# Designing an antibody Fv against a bacterial BolA protein

The target was a bacterial BolA protein family transcriptional regulator.

Target sequence: MAMTIEEIEQFIITAVPDAKIEVTDMGGDGEHYSAVVTAASFKGLSRLAQHRLVYDAFGGRMGEELHALKLTTRIAE

Starting Fv, numbered sequentially along each chain: VH: QVQLVQSGAEVKKPGSSVKVSCKASGGTLRKASIGWVRQAPGQGLEWVGSVFLLSDAVNYARKFQGRVTITADKSSNIAYMELTSLRFEDTAVYYCARANLGSGDDDDDDDDEQLEVWGQGTTVTVSS VL: QSALTQPPSASGSPGQSVTISCTGTYNDDDEDTYLSWYQQHAGKVPKLMIFEESKRPSGVPDRFSGSKSGNTASLTVSGLQAEDEADYYCSSSDVPLGKGVFGGGTKLTVL

Computed backbone of the complex, before any changes:
């Protein structure tokens, strides 16, 4: 079963409580999502660390219920 | 300067367990990935598993799943790897290594930290 | 299953250049991949020589260079010196020392 936008947002905010999240269903297929995640807690972290922190929110669901997620991370001012 | 000091060499019987410690000094485990890598005599480097300390996510190589447990105590700056149901082929040097995941864009001192630090290794010998 | 394939050995004479390849099966559900190279002298701990495909840590000579094209990474050692005789490993992971794999290693012999 594919995740909804709301479920994706909820997993991310649980892992990164200060995040502002924009999720887009690219092509409307429920399989390919894009997310922009903005958080102050990303300050001082490399891009790979910011991305890993977000991806870890989904645990083993990556490649399963969440087939593809294109991620952009930003440091909040 | 961060240094990693591992627990001492171990001789174990088949079927037993070993728990290797890895203590960071001169720094912390925060903003770090801690990896465990082993090397059997005459063989290459083999990733065993890791912990990503920002998320506490732990990953294990498939061949070790079910037999390995990796933990970290951030307050004491000690990471652990426990391997159970030991076999003769588990004879190896076990390394812990810390990778700095800071960006250097921050007002912190992260850009002065070592990119990667390896422990001295812990020899585990599985023998009857 | 992801695997990194390296030649088991390579050799060169002092002053020459040697290139060691590292070829992986493309299987990327995660767009973020960290690629690194390690040098290990006999009886010593591994040393990070290249990170993020082509960058050198402070203290690593510029005669060590890394590149990647397609699913093949390359480590080039130019101006080969006797002390370069060691085992070399590539590694691919999600973050440094994170979920990933090592190549089988290449024994570099300086003739």
């Amino acid at each position: 079963m594919a995740m909804t936008i709301e479920e994706i947002e909820q997993f991310i905010i649980t892992a990164v409580p200060d995040a502002k999240i924009e999720v887009t269903d690219m092509g409307g297929d429920g399989e390919h999502y894009s997310a922009v995640v903005t958080a102050a807690s990303f300050k001082g972290l490399s891009r790979l660390a910011q991305h890993r922190l977000v991806y870890d929110a989904f645990g083993g669901r990556m490649g399963e219920e969440l087939h593809a997620l294109k991620l952009t991370t930003r440091i909040a001012e | 300067q961060v240094q990693l000091v591992q627990s001492g060499a171990e001789v174990k019987k088949p079927g037993s367990s070993v728990k290797v410690s890895c203590k960071a000094s001169g720094g912390t485990l925060r903003k770090a990935s801690i990896g465990w890598v082993r090397q059997a005599p005459g063989q290459g480097l083999e990733w065993v598993g890791s912990v990503f300390l920002l998320s506490d996510a732990v990953n294990y190589a498939r061949k070790f799943q079910g037999r390995v447990t990796i933990t970290a105590d951030k307050s004491s700056n000690i990471a652990y790897m426990e391997l159970t149901s030991l076999r003769f082929e588990d004879t190896a040097v076990y390394y812990c290594a810390r990778a700095n995941l800071g960006s250097g864009d921050d007002d912190d001192d992260d850009d002065d930290e070592q990119l990667e630090v390896w422990g001295q290794g812990t020899t585990v010998t599985v023998s009857s | 299953q992801s695997a990194l394939t390296q030649p088991p050995s390579a050799s060169g004479s002092p002053g020459q250049s040697v290139t060691i390849s590292c070829t992986g099966t493309y299987n990327d559900d995660d767009e973020d991949t960290y690629l690194s190279w390690y040098q290990q002298h006999a009886g010593k701990v591994p040393k990070l020589m290249i990170f993020e495909e082509s960058k050198r840590p402070s203290g690593v000579p510029d005669r060590f260079s890394g590149s990647k094209s397609g699913n093949t990474a390359s480590l080039t050692v130019s101006g080969l010196q006797a002390e370069d005789e060691a085992d070399y490993y590539c590694s691919s992971s999600d973050v440094p020392l994170g979920k990933g794999v090592f190549g089988g290693g290449t024994k570099l012999t300086v003739l």

Every structure and effect on binding described here was computed rather than measured.

## 1. VH F52Y and VL D94E

With VH F52Y and VL D94E, the Fv ranked far lower than the starting design, which remained the working design. VH F52, in CDR-H2, had rested against A49, R52 and L53 on a target helix, while VL D94, in CDR-L3, formed a salt bridge with target R52. The variant could not be placed reliably, so neither the added hydroxyl nor the longer acid could be singled out.

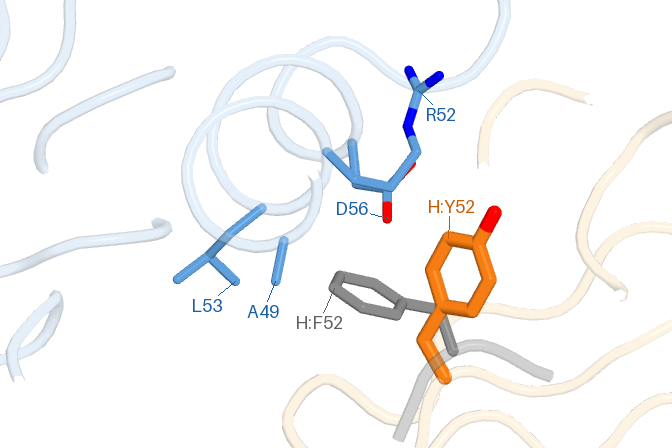
VH F52Y, overlaid on the earlier pose, with the old side chain gray, the new one orange and target A49, R52, L53 and D56 blue. The close-ups each come from a single predicted structure, whose polar contacts are dashed; the text follows the consensus of the predictions, so the two can differ.

## 2. VH S103L

VH S103L was predicted to bind far worse and was dropped. The CDR-H3 serine had lain against target loop residues G44 and L45, sharing a backbone hydrogen bond with G44. The leucine variant had no dependable pose, leaving the cause unclear.

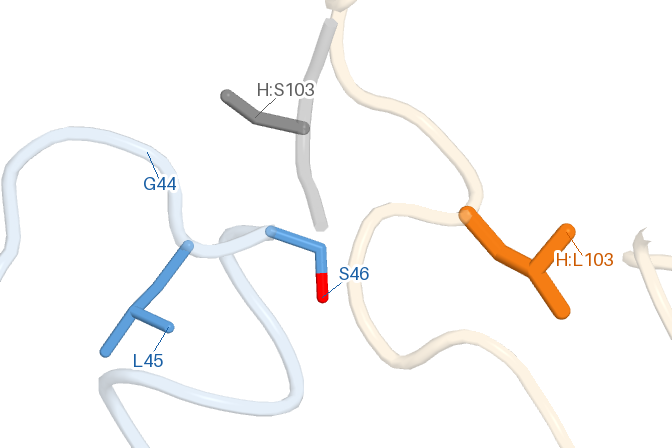
VH S103L, overlaid on the earlier pose, beside target G44, L45 and S46.

## 3. VH K31R

Predicted affinity rose with VH K31R, which became the working design. In CDR-H1, lysine's contact with target L45 gave way to a hydrogen bond from arginine to the target G44 backbone. Arginine's guanidinium group suits exposed carbonyls, which may have outweighed the lost packing of VH D106 against target K43 and VL D94 against target R52.

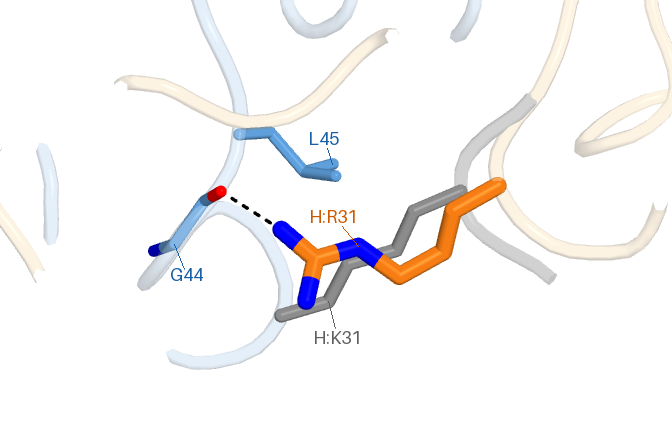
VH K31R with target G44 and L45.

## 4. VH G102L

VH G102L left predicted affinity about the same and was not kept. Like the CDR-H3 glycine, leucine only grazed target G44, L45 and S46, so its bulk found little use. The hydrogen bond from VH R31 to target G44 disappeared without evident cost.

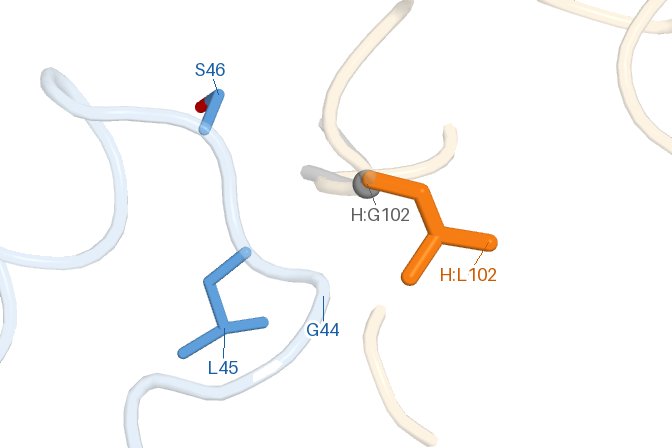
VH G102L with target G44, L45 and S46.

## 5. VH S103Y and VL S93L

Together, VH S103Y and VL S93L were predicted to bind better, and both entered the working design. Tyrosine gave up serine's backbone bond to target G44 but lay against target L45 and S46. In CDR-L3, VL L93 reached target L48, whereas serine had made no lasting contact. Either could have helped by burying nonpolar surface.

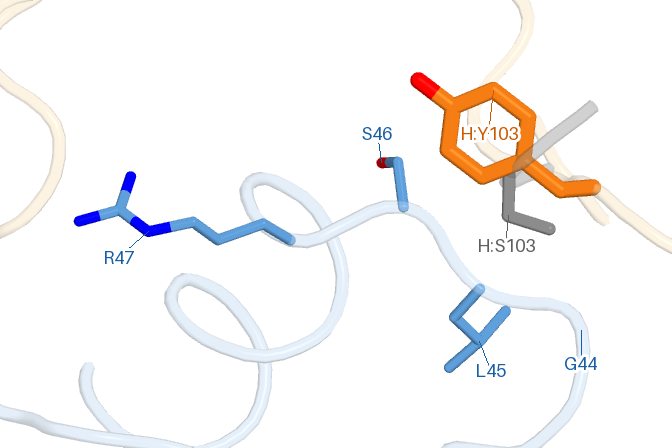
VH S103Y with target G44, L45, S46 and R47.

## 6. VH L54A and VL L93A

The model made the Fv far less likely to bind with VH L54A and VL L93A, so both leucines stayed. VH position 54, in CDR-H2, lost target L45 and merely brushed target L53, while VL position 93 lost target L48. The pose shifted, and VH R31 no longer bonded to target G44. Alanine was probably too short at one or both sites.

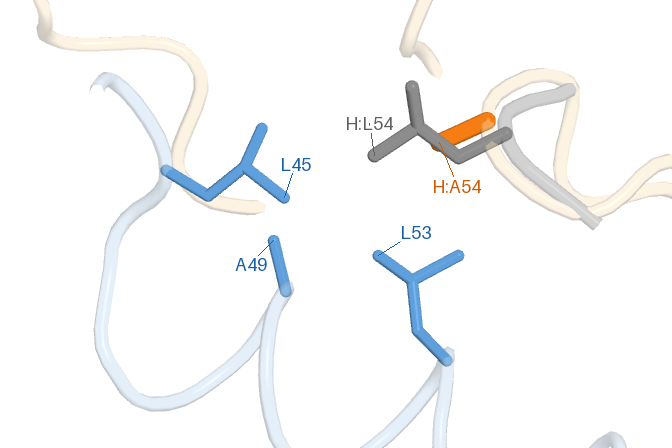
VH L54A with target L45, A49 and L53.

## 7. VH R31F and VH F52L

Combining VH R31F with VH F52L was expected to reduce affinity sharply, and neither was kept. VH F31 traded the hydrogen bond to target G44 for contact with target L45. VH L52 still touched target R52 but no longer A49, perhaps for want of a broad, flat ring. A new contact between VH L101 and target L48 did not compensate.

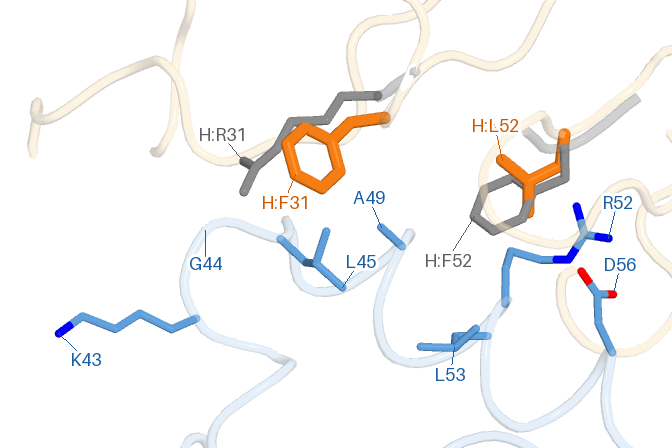
VH F52L and R31F with target K43, G44, L45, A49, R52, L53 and D56.

## 8. VL Y34V

VL Y34V ranked about level with the working design and was not adopted. The CDR-L1 tyrosine had pressed against target L48, which valine scarcely reached, while VH L101 gained contact with target A49. The ring may have been dispensable because VL L93 and V95 also covered target L48.

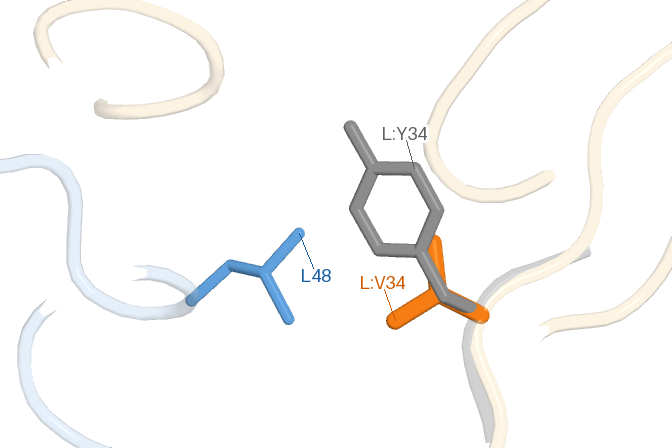
VL Y34V with target L48.

## 9. VH L101N and VL V95M

Predicted affinity fell with VH L101N and VL V95M, and both were discarded. In CDR-H3, asparagine kept the backbone-to-backbone hydrogen bond with target S46 and touched target A49, but lost another hydrogen bond to S46. In CDR-L3, methionine retained valine's contacts with target L48, R52 and Y55, adding H51 and a backbone hydrogen bond to R52. Placing a polar amide beside nonpolar surface may have cost more than these additions returned.

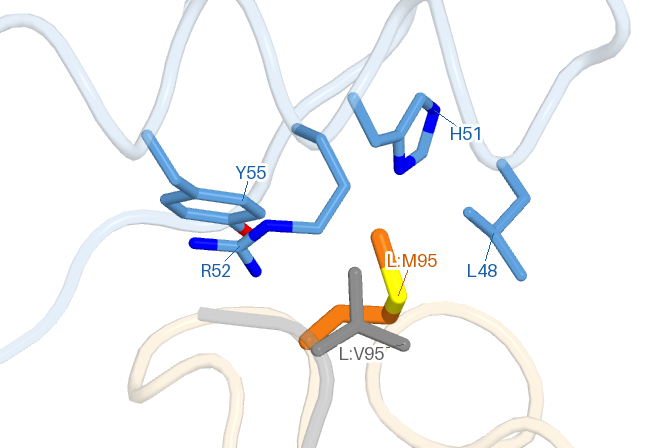
VL V95M with target L48, H51, R52 and Y55.

## 10. VH G102L

Tried again, now beside VH Y103, VH G102L made no appreciable difference to the ranking, so glycine stayed. Leucine only skimmed target G44, L45 and S46. VH L101 gained contact with target A49, and VH R31 again lost its bond to target G44, suggesting that this bond was not essential.

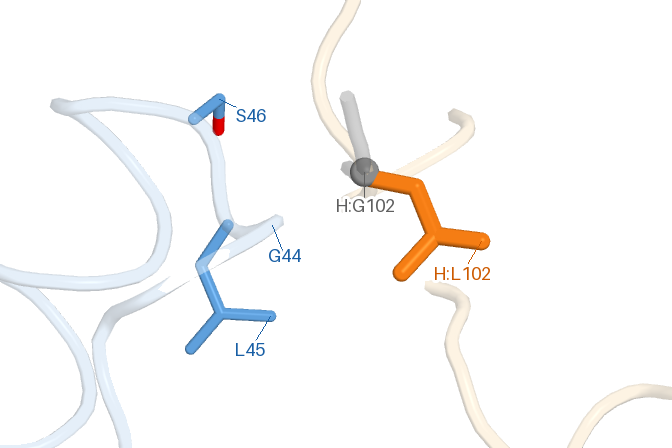
VH G102L with target G44, L45 and S46.

## 11. VH S55Y and VH G102Q

The variant carrying VH S55Y and VH G102Q ranked far lower and was set aside. VH S55, in CDR-H2, had nestled against target D56 and hydrogen-bonded to it, whereas VH G102 hardly met the target loop. No trustworthy pose emerged. Since position 102 had tolerated leucine, crowding by tyrosine seemed the likelier cause, though glutamine was not ruled out.

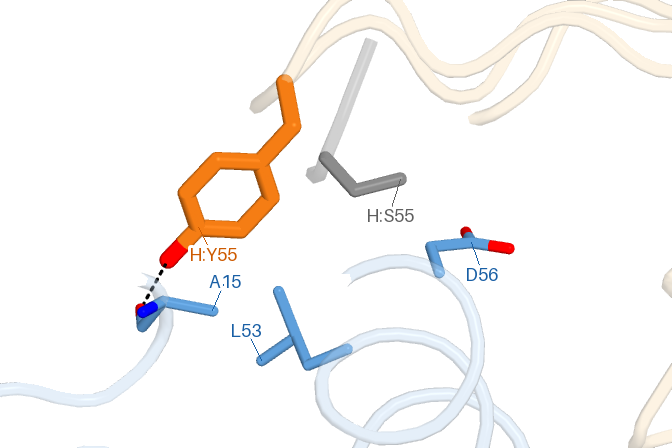
VH S55Y with target A15, L53 and D56.

## 12. VH Y103E and VL V95P

VH Y103E with VL V95P was predicted to bind worse, leaving the working design unchanged. Glutamate restored the backbone bond to target G44 but surrendered tyrosine's contacts with target L45 and S46. Proline kept target L48 and Y55 but lost R52. The lost packing plausibly outweighed both the restored bond and a salt bridge gained between VL D32 and target R47.

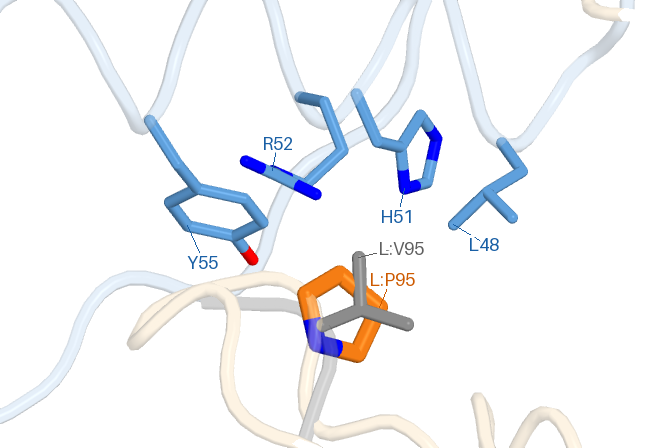
VL V95P with target L48, H51, R52 and Y55.

## 13. VH F52W and VL G98D

Predicted affinity fell steeply with VH F52W and VL G98D, and neither was carried forward. Tryptophan left target A49 and R52 for D56, suggesting that the larger ring did not fit phenylalanine's site. In CDR-L3, aspartate formed a salt bridge with target R52, which glycine had only brushed, but this did not rescue the pair.

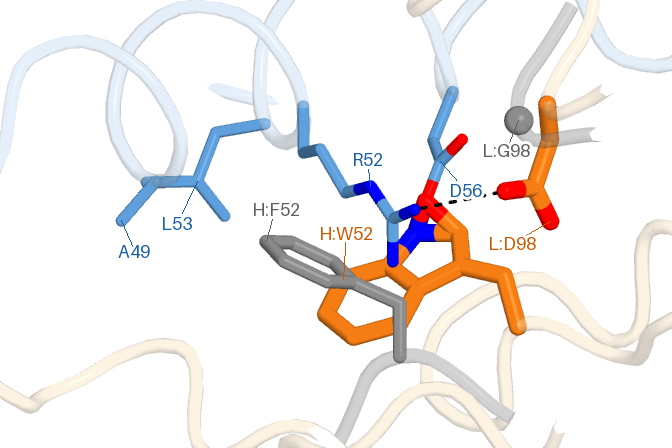
VH F52W and VL G98D with target A49, R52, L53 and D56.

## 14. VH F52V

On its own, VH F52V ranked lower, so phenylalanine was retained. Valine touched target R52 but not A49. VH L101 picked up target A49, and VL V95 exchanged its packing against target R52 for a backbone hydrogen bond. This isolated substitution supported the idea that phenylalanine's reach across the helix mattered.

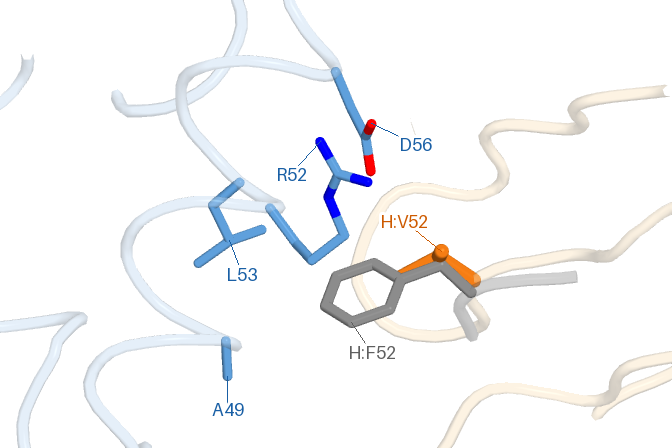
VH F52V with target A49, R52, L53 and D56.

## 15. VH F52D and VH L101G

An Fv with VH F52D and VH L101G was much less likely to bind, by the model, and was dropped. Aspartate formed a salt bridge with target R52 but lost A49 and sat near the like charge of target D56. Glycine preserved only the backbone-to-backbone bond with target S46, and VL V95 lost its packing against target R52. Repulsion and reduced nonpolar surface may both have contributed.

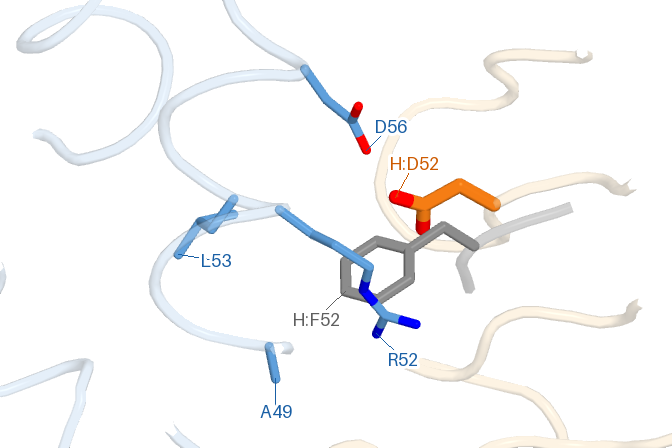
VH F52D with target A49, R52, L53 and D56.

## 16. VL P96V and VL G98N

VL P96V and VL G98N together ranked far lower and were not kept. Valine added target M62 to proline's contact with target Y55, and asparagine settled against target R52. VH L101 gained target L48, but VL L93 lost it and VL V95 lost target Y55. Proline and glycine strongly influence backbone shape, so replacing them may have disturbed CDR-L3.

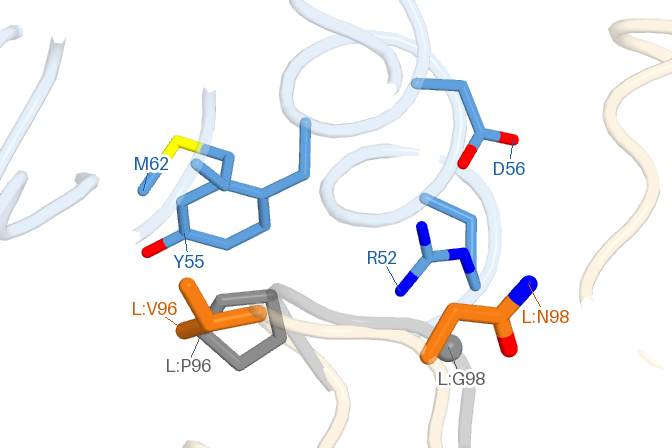
VL P96V and G98N with target R52, Y55, D56 and M62.

## 17. VH R31K and VL D29I

VH R31K with VL D29I was expected to enhance affinity, and the pair entered the working design. The restored lysine touched target L45 instead of bonding to G44, while VH D105 now lay against target G44 and hydrogen-bonded to its backbone. Neither residue at VL position 29, in CDR-L1, made steady target contact. Arginine had ranked higher in round 3, so the gain may have depended on the changed surroundings or an indirect effect of isoleucine.

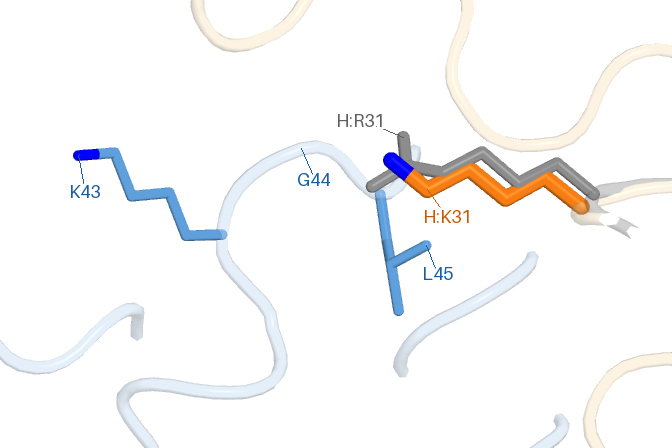
VH R31K with target K43, G44 and L45.

## The resulting design

The design from round 17 was the best overall and ranked far higher than the start, with a confidently modelled interface. Its net substitutions were VH S103Y, VL D29I and VL S93L.

Final Fv: VH: QVQLVQSGAEVKKPGSSVKVSCKASGGTLRKASIGWVRQAPGQGLEWVGSVFLLSDAVNYARKFQGRVTITADKSSNIAYMELTSLRFEDTAVYYCARANLGYGDDDDDDDDEQLEVWGQGTTVTVSS VL: QSALTQPPSASGSPGQSVTISCTGTYNDIDEDTYLSWYQQHAGKVPKLMIFEESKRPSGVPDRFSGSKSGNTASLTVSGLQAEDEADYYCSSLDVPLGKGVFGGGTKLTVL

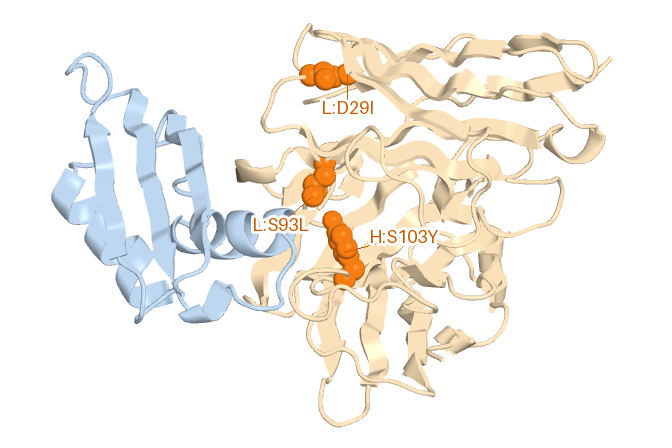
The final complex, with the target pale blue, the Fv pale orange and side chains differing from the start as orange spheres.

## What this target wants

The predictions favored nonpolar coverage of the target helix and its preceding loop. That meant phenylalanine at VH 52 against target A49 and R52, leucine at VH 54 against target L45 and L53, and leucine at VL 93 against target L48. VL V95 and P96 covered target Y55, with VL L97 reaching target M62. VH Y103 lay against target S46, and VH K31 against target L45.

The favored polar contacts came from a small serine at VH 55 to target D56, the VH L101 backbone to target S46, and VH D105 to the target G44 backbone. Most of these preferences rested on paired substitutions or modelled contacts alone. VH 102 and VL 34 tolerated the single substitutions tried there.

The predictions argued against replacing VH F52, putting leucine at VH 103, shortening VH L54 and VL L93 together, or replacing VL P96 and G98 together. New salt bridges to target R52 did not rescue variants that had lost nonpolar contact.